# A nanobody at the tail of a sulfur carrier

The molybdopterin synthase sulfur carrier subunit ends in a glycine that carries sulfur for molybdenum cofactor synthesis. The site studied here comprised that residue, the tail leading to it, and neighboring strands and loops. All structures and effects described came from computational prediction, and real binding may differ.

Target sequence: MFFLLYFAKSAEITGICSETISVPQEIKALQLWNEIETRHPILADVRNQVIFAVRQEYVELGDQLLLLQSGDEVAIIPPISGG

Starting nanobody: EVQLLESGGGLVQAGDSLRLSCAASGRTSRNYIIGWFRQAPGKEREFVAAILLIAGRAYYADSVKGRFTISRDNAKNTVYLQMNSLKPEDTAIYYCAAVSLEDLDDAKDGDAYAYWGQGTQVTVSS

This is the structural model for those sequences.
């Protein structure tokens, strides 16, 4: 059981600030994103723009293997430029 | 309301290192971006570095990339700026600043930051 946290525009898009999700503890970052997107299809529009973080560490969407622990937090954060 | 207090400034020689701290208190939140800005005498305030507390993602001015590292300790509500290979042109008052990620599009935009510390002096002698 893991927690999804939606910040700012991501919360506006989904209509919620948080929810729980159940996925395999061992999962690729992109696979985790795809599961989230299945729950909230509108997030597909911002896939390449959001900052994705696990346990308060940002994560590139791709083949990175995540080892999730019960109670872990996954944050979906709107883009912030830094020039 | 958030209060920010910088520390760690001082007088050093060119090539030395310093570590600045920014301690946040009050109604802090993980949804803040904490930034460092600096202002030398007679110059405009310029962006140095910023960190997104909920993700640890860092942003740097080109002039400091490779020499400065920003980091955070969310348990202590503190952000650090490690300054290596210091140059006389790094001499300035360094300010930390905070803003909610809801209110910021560009980490370098100092006008968007809502809360500011009092500053700490860094002087680099040749």
């Amino acid at each position: 059981m893991f927690f999804l946290l939606y910040f700012a525009k991501s919360a506006e898009i989904t209509g919620i600030c948080s929810e729980t999700i159940s996925v395999p503890q061992e999962i690729k970052a992109l696979q985790l994103w795809n599961e989230i997107e299945t729950r909230h299809p509108i997030l597909a529009d911002v896939r390449n723009q959001v900052i994705f973080a696990v346990r308060q560490e940002y994560v590139e969407l791709g083949d990175q293997l995540l080892l999730l622990q019960s109670g872990d937090e996954v944050a979906i954060i709107p883009p912030i430029s830094g020039g | 309301e958030v209060q920010l207090l910088e520390s760690g400034g001082g007088l050093v020689q060119a090539g030395d290192s310093l570590r600045l701290s920014c301690a946040a208190s009050g109604r802090t939140s993980r949804n803040y971006i904490i930034g460092w800005f600096r202002q030398a005498p007679g110059k405009e305030r310029e962006f140095v570095a910023a960190i997104l507390l909920i993700a640890g993602r860092a942003y740097y001015a080109d002039s400091v990339k490779g020499r400065f590292t920003i980091s955070r300790d969310n348990a202590k509500n503190t952000v650090y700026l490690q300054m290596n290979s210091l140059k006389p042109e790094d001499t300035a008052i360094y300010y930390c600043a905070a803003v909610s990620l809801e209110d910021l599009d560009d980490a370098k935009d100092g006008d968007a930051y809502a809360y500011w510390g009092q500053g700490t002096q860094v002087t680099v002698s040749s």

Residues are numbered sequentially along each chain, without an antibody numbering scheme. Each round mutated the template, the best nanobody up to that point, and was judged against it.

## CDR2 and its neighbors on the hydrophobic face

With L52W/D106L, the binder was predicted to bind much less tightly. In the template, Leu52 of CDR2 lay against the target's Ile51, Ile77 and Ile80, while Asp106 of CDR3 grazed the tail. The variant had no reliable pose. Tryptophan may have crowded the isoleucines, though either mutation could have been responsible.

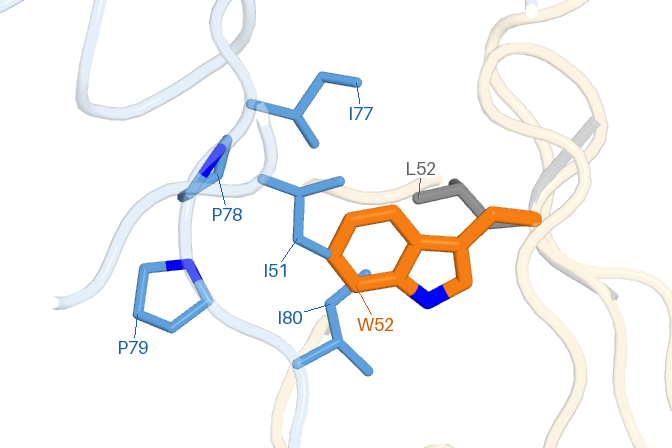
L52W, laid onto the template's pose, near target Ile51, Ile77 and Ile80, with the old side chain gray, the new one orange and target residues blue. In every panel, a dashed line is a polar contact in that particular model; the discussion ignores those that don't recur across predictions.

When L52Y/G56E was introduced, predicted binding declined steeply, again without a dependable pose. A second aromatic at position 52 suggested limited room there. However, CDR2's Gly56, which had only brushed the target's Gln56, also became an acid near the target's Glu57.

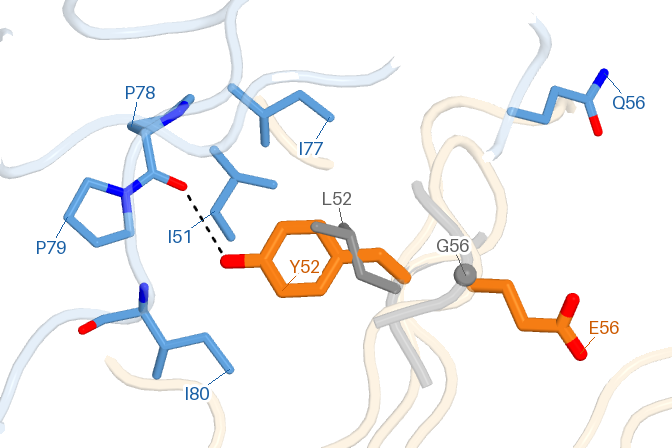
L52Y/G56E with target Ile51, Gln56, Ile77 and Ile80.

The A55S/D105N variant's modelled grip was far looser than before, and its pose was uncertain. Ala55 in CDR2 had formed a backbone hydrogen bond with the target's Tyr58, and Asp105 in CDR3 had bonded to the target's Ser81. Both bonds used binder backbone atoms that the mutations preserved, so the contacts did not explain the loss.

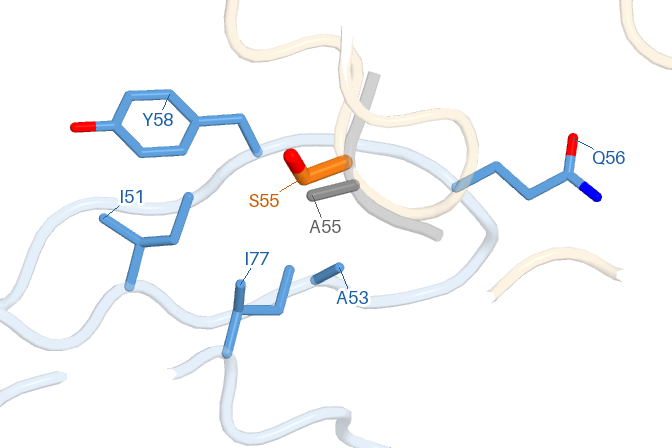
A55S with target Ile51, Ala53, Gln56, Tyr58 and Ile77.

Set against the template, I33Y/A55F was expected to bind far more weakly. Ile33 of CDR1 had rested on the target's Ile80, and Ala55 on its Tyr58. Two rings may have been too bulky for these close contacts, but no trustworthy pose emerged to show it.

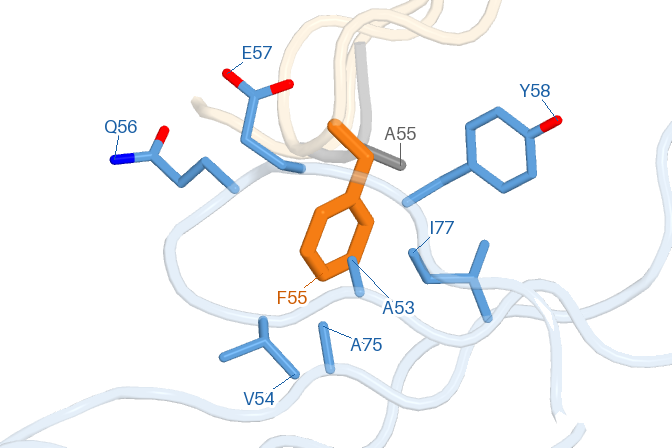
A55F, laid onto the template's pose, with target Ala53, Gln56, Glu57 and Tyr58.

Computed binding strength for R30K/I54L was about level with the template's. Lys30 in CDR1 kept arginine's salt bridge to the target's Glu73. Leu54 in CDR2 covered the target's Phe7 and Ile77 as isoleucine had, and also reached its Ala75. Charge and hydrophobic character were conserved, and the template stayed unchanged.

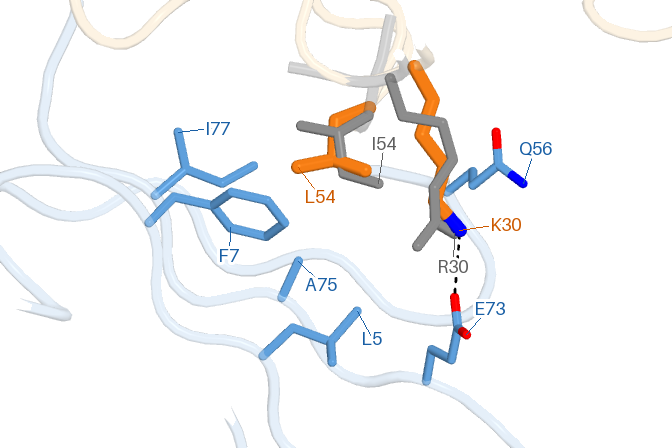
R30K/I54L with target Phe7, Glu73, Ala75 and Ile77.

## From the Glu57 loop to the tail

The predicted outcome for G56N/R57Y, both in CDR2, was a gain. Where glycine had offered almost nothing, Asn56 lay against the target's Glu57 and hydrogen-bonded to it, as a neutral amide readily can. Tyr57 kept arginine's contact with the target's Tyr58 but not with its Ile51. The binder's Ile54 gained contact with the target's Gln56, while Ala55 lost its packing on Tyr58. The new hydrogen bond was a plausible cause, although neither mutation was tested alone. The pair entered the template.

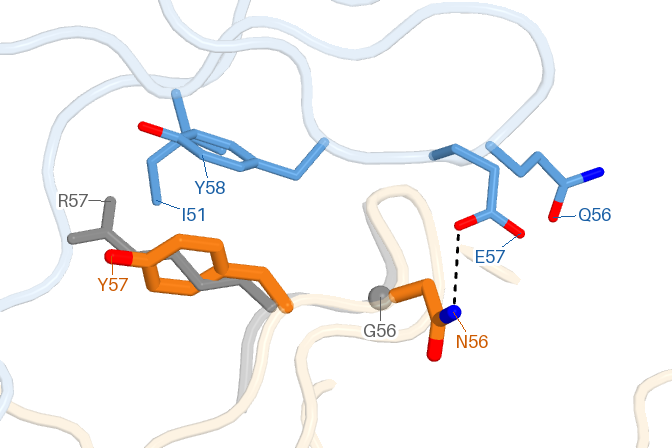
G56N/R57Y with target Ile51, Gln56, Glu57 and Tyr58.

With Y59E, the binder appeared in the model to bind more tightly. Tyr59 of CDR2 had spread over the target's Ile80, Ser81 and Gly82, bonding to the Ile80 backbone. Glutamate still touched Ile80 but bonded to Ser81. Its neighbors adjusted: Tyr57 reached the target's Ile51 and Ile80, Ala107 moved its backbone bond from Ser81 to Ile80, Asp105 lost a backbone bond to Ser81, and Ile54 left the target's Ile77. The slimmer side chain may have let the tail settle better, and it was carried forward.

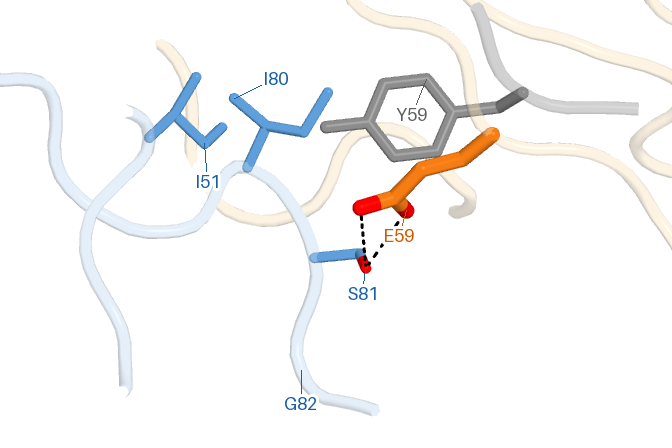
Y59E with target Ile51, Ile80, Ser81 and Gly82.

Once L52V/D106E was introduced, predicted binding improved. Of the three target isoleucines touched by leucine, Val52 kept only Ile80, and the binder's Ile33 regained contact with that residue. Glu106 did what aspartate had come to do, lying against the target's Ser81 and bonding to its Gly82 backbone. A compact residue at 52 may have eased the fit, but the longer acid could also have contributed. Both joined the template.

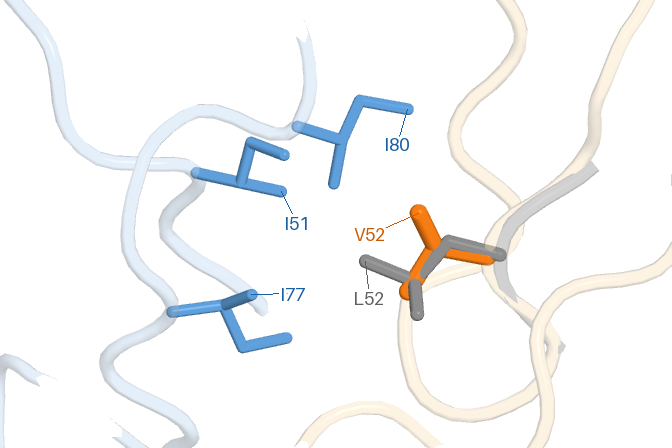
L52V with target Ile51, Ile77 and Ile80.

## Around Ile80 and Phe7

The I33L/Y57R variant's predicted hold was much looser than before. Leu33 scarcely reached the target's Ile80, whereas Arg57 matched tyrosine's contacts with the target's Ile51 and Tyr58. The bond to the target's Ser81 passed from the binder's Glu59 to Glu106, and Ile54 regained the target's Ile77. Either isoleucine's branching or tyrosine's ring may have mattered, but these modest shifts did not account for so large a loss.

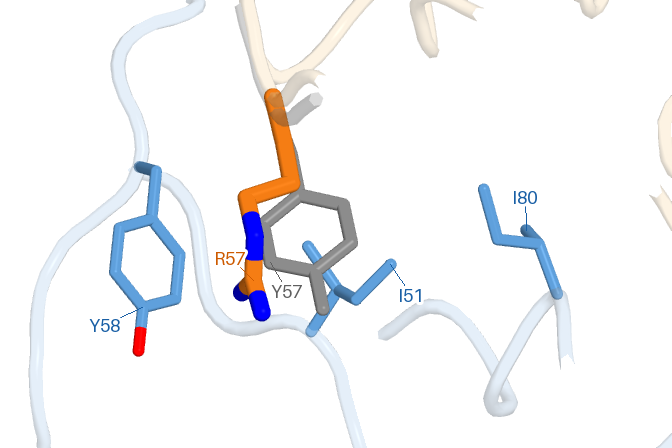
Y57R with target Ile51, Tyr58 and Ile80.

Compared with the template, L101I/K108M in CDR3 was expected to bind about equally. Ile101 retained leucine's contacts with the target's Phe7 and Ile77. Met108 covered Ile80 through Gly82 of the tail, where lysine had touched only Ser81, and added a backbone bond to that serine. The binder's Leu104 traded Ile80 for the target's Pro78 and Pro79 and a backbone bond to Ser81, while Ile33 lost Ile80 and Glu59 lost its hydrogen bond. Gains and losses perhaps cancelled, and the pair was not kept.

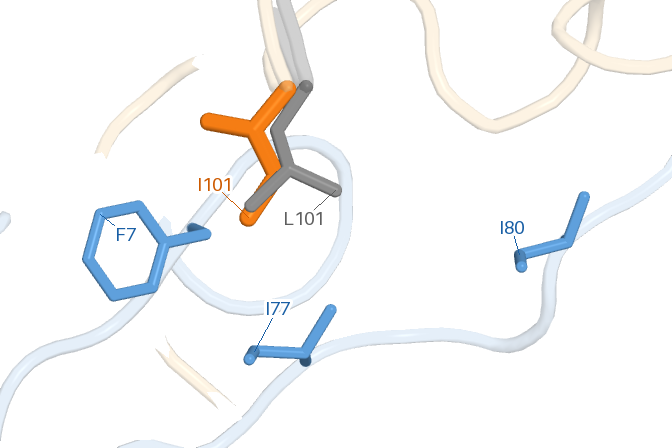
L101I with target Phe7, Ile77 and Ile80.

Modelled binding strength for V52N/Y57L fell far below the template's, with no credible pose. Asparagine put a polar group where valine had met the target's Ile80, and leucine removed the ring lying against the target's Ile51 and Tyr58. Either could have spoiled the hydrophobic fit.

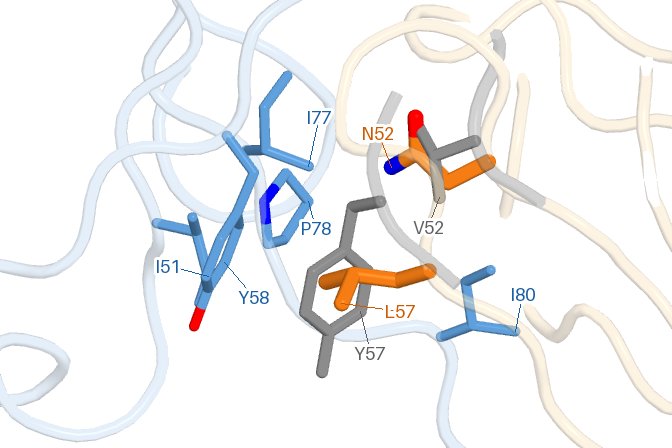
V52N/Y57L with target Ile51, Tyr58, Ile77 and Ile80.

For N31L/I33F, both in CDR1, the computed outcome was a heavy loss, and the binder could not be placed reliably. Asn31 had only skimmed the target's Phe7, while Ile33 had sat against its Ile80. As with tyrosine earlier, a ring at 33 may have been too large, although Leu31 could not be excluded as the cause.

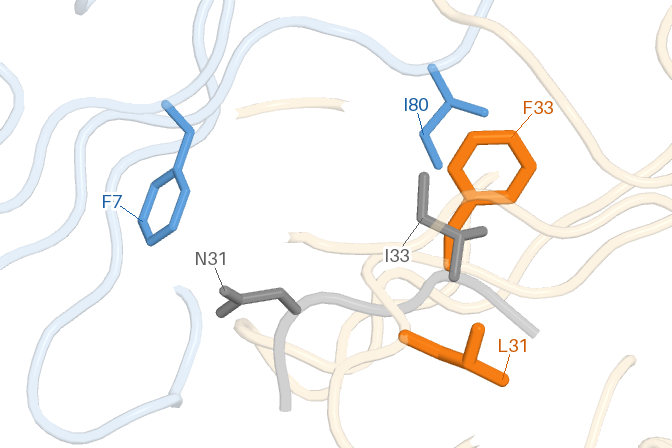
N31L/I33F with target Phe7 and Ile80.

With N31T alone, the binder was predicted to bind about as tightly. Threonine made fuller contact with the target's Phe7 than asparagine had, but this apparently counted for little, and Asn31 was retained.

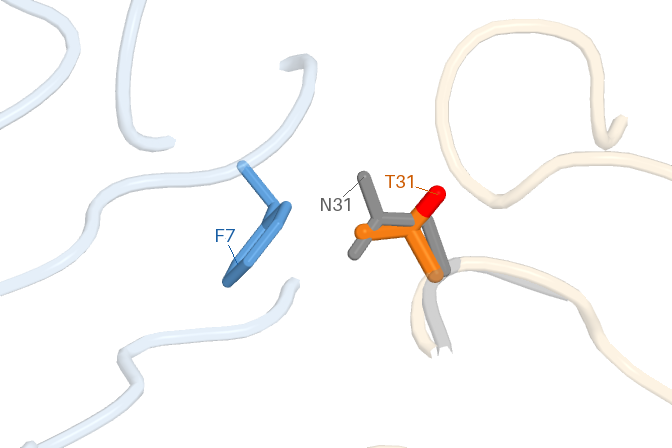
N31T with target Phe7.

## The Tyr58 edge and the tail prolines

When A55D/N56Q was introduced, expected binding dropped sharply and no convincing pose remained. Ala55 had paired with the backbone of the target's Tyr58, and Asn56 had bonded to its Glu57. Aspartate brought negative charge near that glutamate, while glutamine lengthened the amide's reach, and either might have upset the pairing.

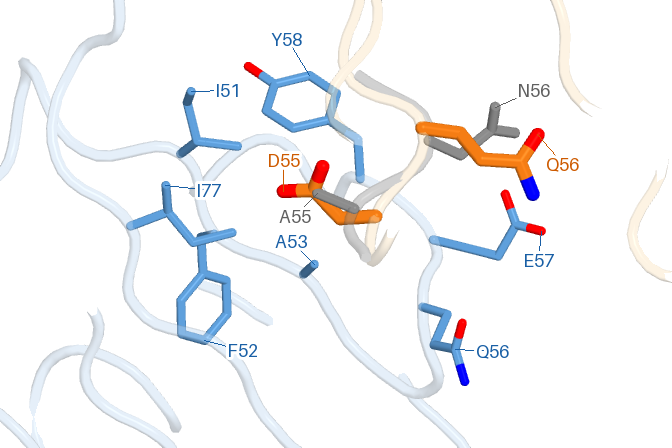
A55D/N56Q, laid onto the template's pose, with target Ala53, Gln56, Glu57 and Tyr58.

The L104Y variant's modelled grip was looser than before. Leu104 in CDR3 had simply rested on the target's Ile80. Tyrosine kept that contact, touched the target's Pro79 and bonded to the backbone of Pro78 and Pro79. Meanwhile, the target's Ile77 lost the binder's Leu101 and gained Val52. The added bonds may not have repaid the cost of burying polar groups and shifting Leu101.

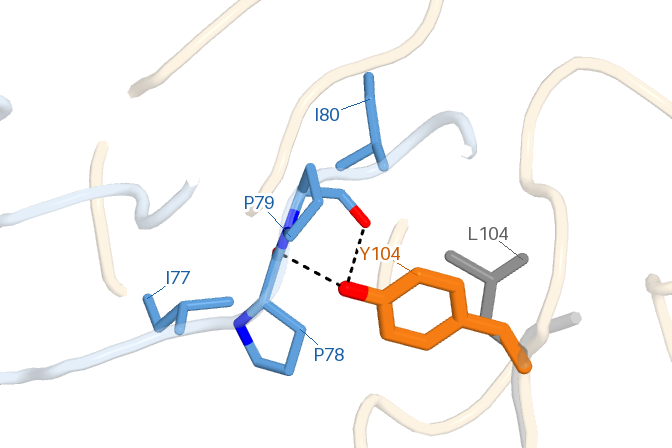
L104Y with target Ile77, Pro78, Pro79 and Ile80.

Beside the template, A55H was predicted to bind far more weakly, and its pose was unresolved. This mutation isolated position 55, where serine, phenylalanine and aspartate had each accompanied large losses. All four exceed alanine in size, suggesting that the backbone bond to the target's Tyr58 left little room for a side chain.

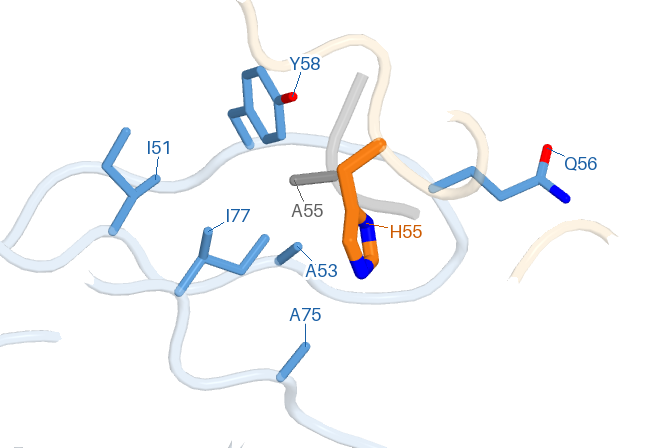
A55H with target Ile51, Ala53, Gln56, Tyr58 and Ile77.

Predicted binding strength for N56S/Y57K was much lower than the template's. Ser56 bonded to the backbone of the target's Gln56 in place of Glu57, while Lys57 kept tyrosine's partners. The framework residue Arg72 lost both its salt bridge to Glu57 and its bond to the Gln56 backbone, and Glu59 lost its bond to the target's Ser81. Ile54 gained the target's Gln56 and Ile77, but losing both binder links to Glu57 probably weighed more.

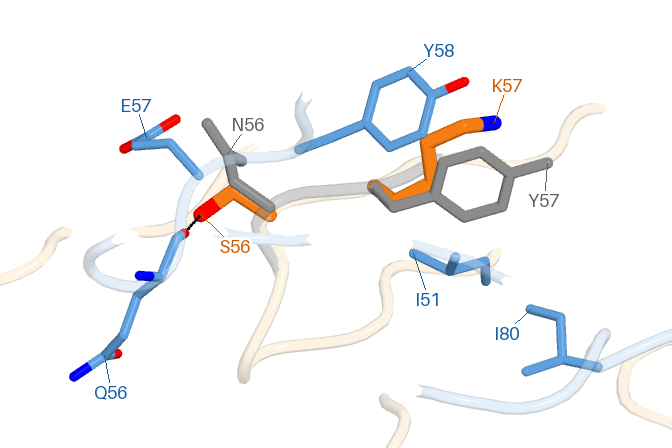
N56S/Y57K with target Ile51, Gln56, Glu57, Tyr58 and Ile80.

## The interface as a whole

The best design carried L52V/G56N/R57Y/Y59E/D106E. It was predicted to bind far better than the starting nanobody, with a confidently modelled interface.

Final nanobody: EVQLLESGGGLVQAGDSLRLSCAASGRTSRNYIIGWFRQAPGKEREFVAAIVLIANYAEYADSVKGRFTISRDNAKNTVYLQMNSLKPEDTAIYYCAAVSLEDLDEAKDGDAYAYWGQGTQVTVSS

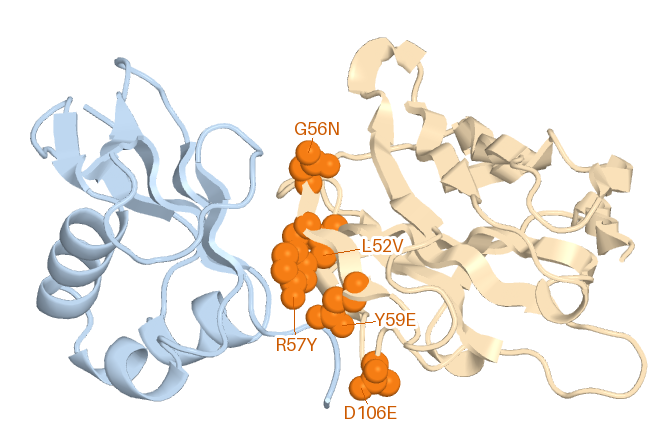
The final complex, with the target pale blue, the binder pale orange and the side chains that differ from the start as orange spheres.

The predictions favored aliphatic side chains around the target's Ile80, supplied by the binder's Ile33, Val52 and Leu104. The target's Phe7 was covered by Ile54 and Leu101, where pairs that included an exchange of leucine and isoleucine were tolerated, as was lysine for Arg30 opposite the target's Glu73.

Along the target's Gln56 to Tyr58, the preferred binder had alanine at 55 for close backbone pairing, asparagine at 56 and arginine at 72 to engage Glu57, and tyrosine at 57 against Ile51 and Tyr58. At the tail, the model favored glutamate at 59 bonding to Ser81, with Glu106 and Ala107 bonding to the target's backbone.

The clearest things to avoid were enlarging Ala55 and placing tyrosine at 104. Aromatics at 33 or 52, a polar residue at 52, and replacing Asn56 or Tyr57 were also disfavored, though only in pairs. Additional contacts did not by themselves improve predicted binding.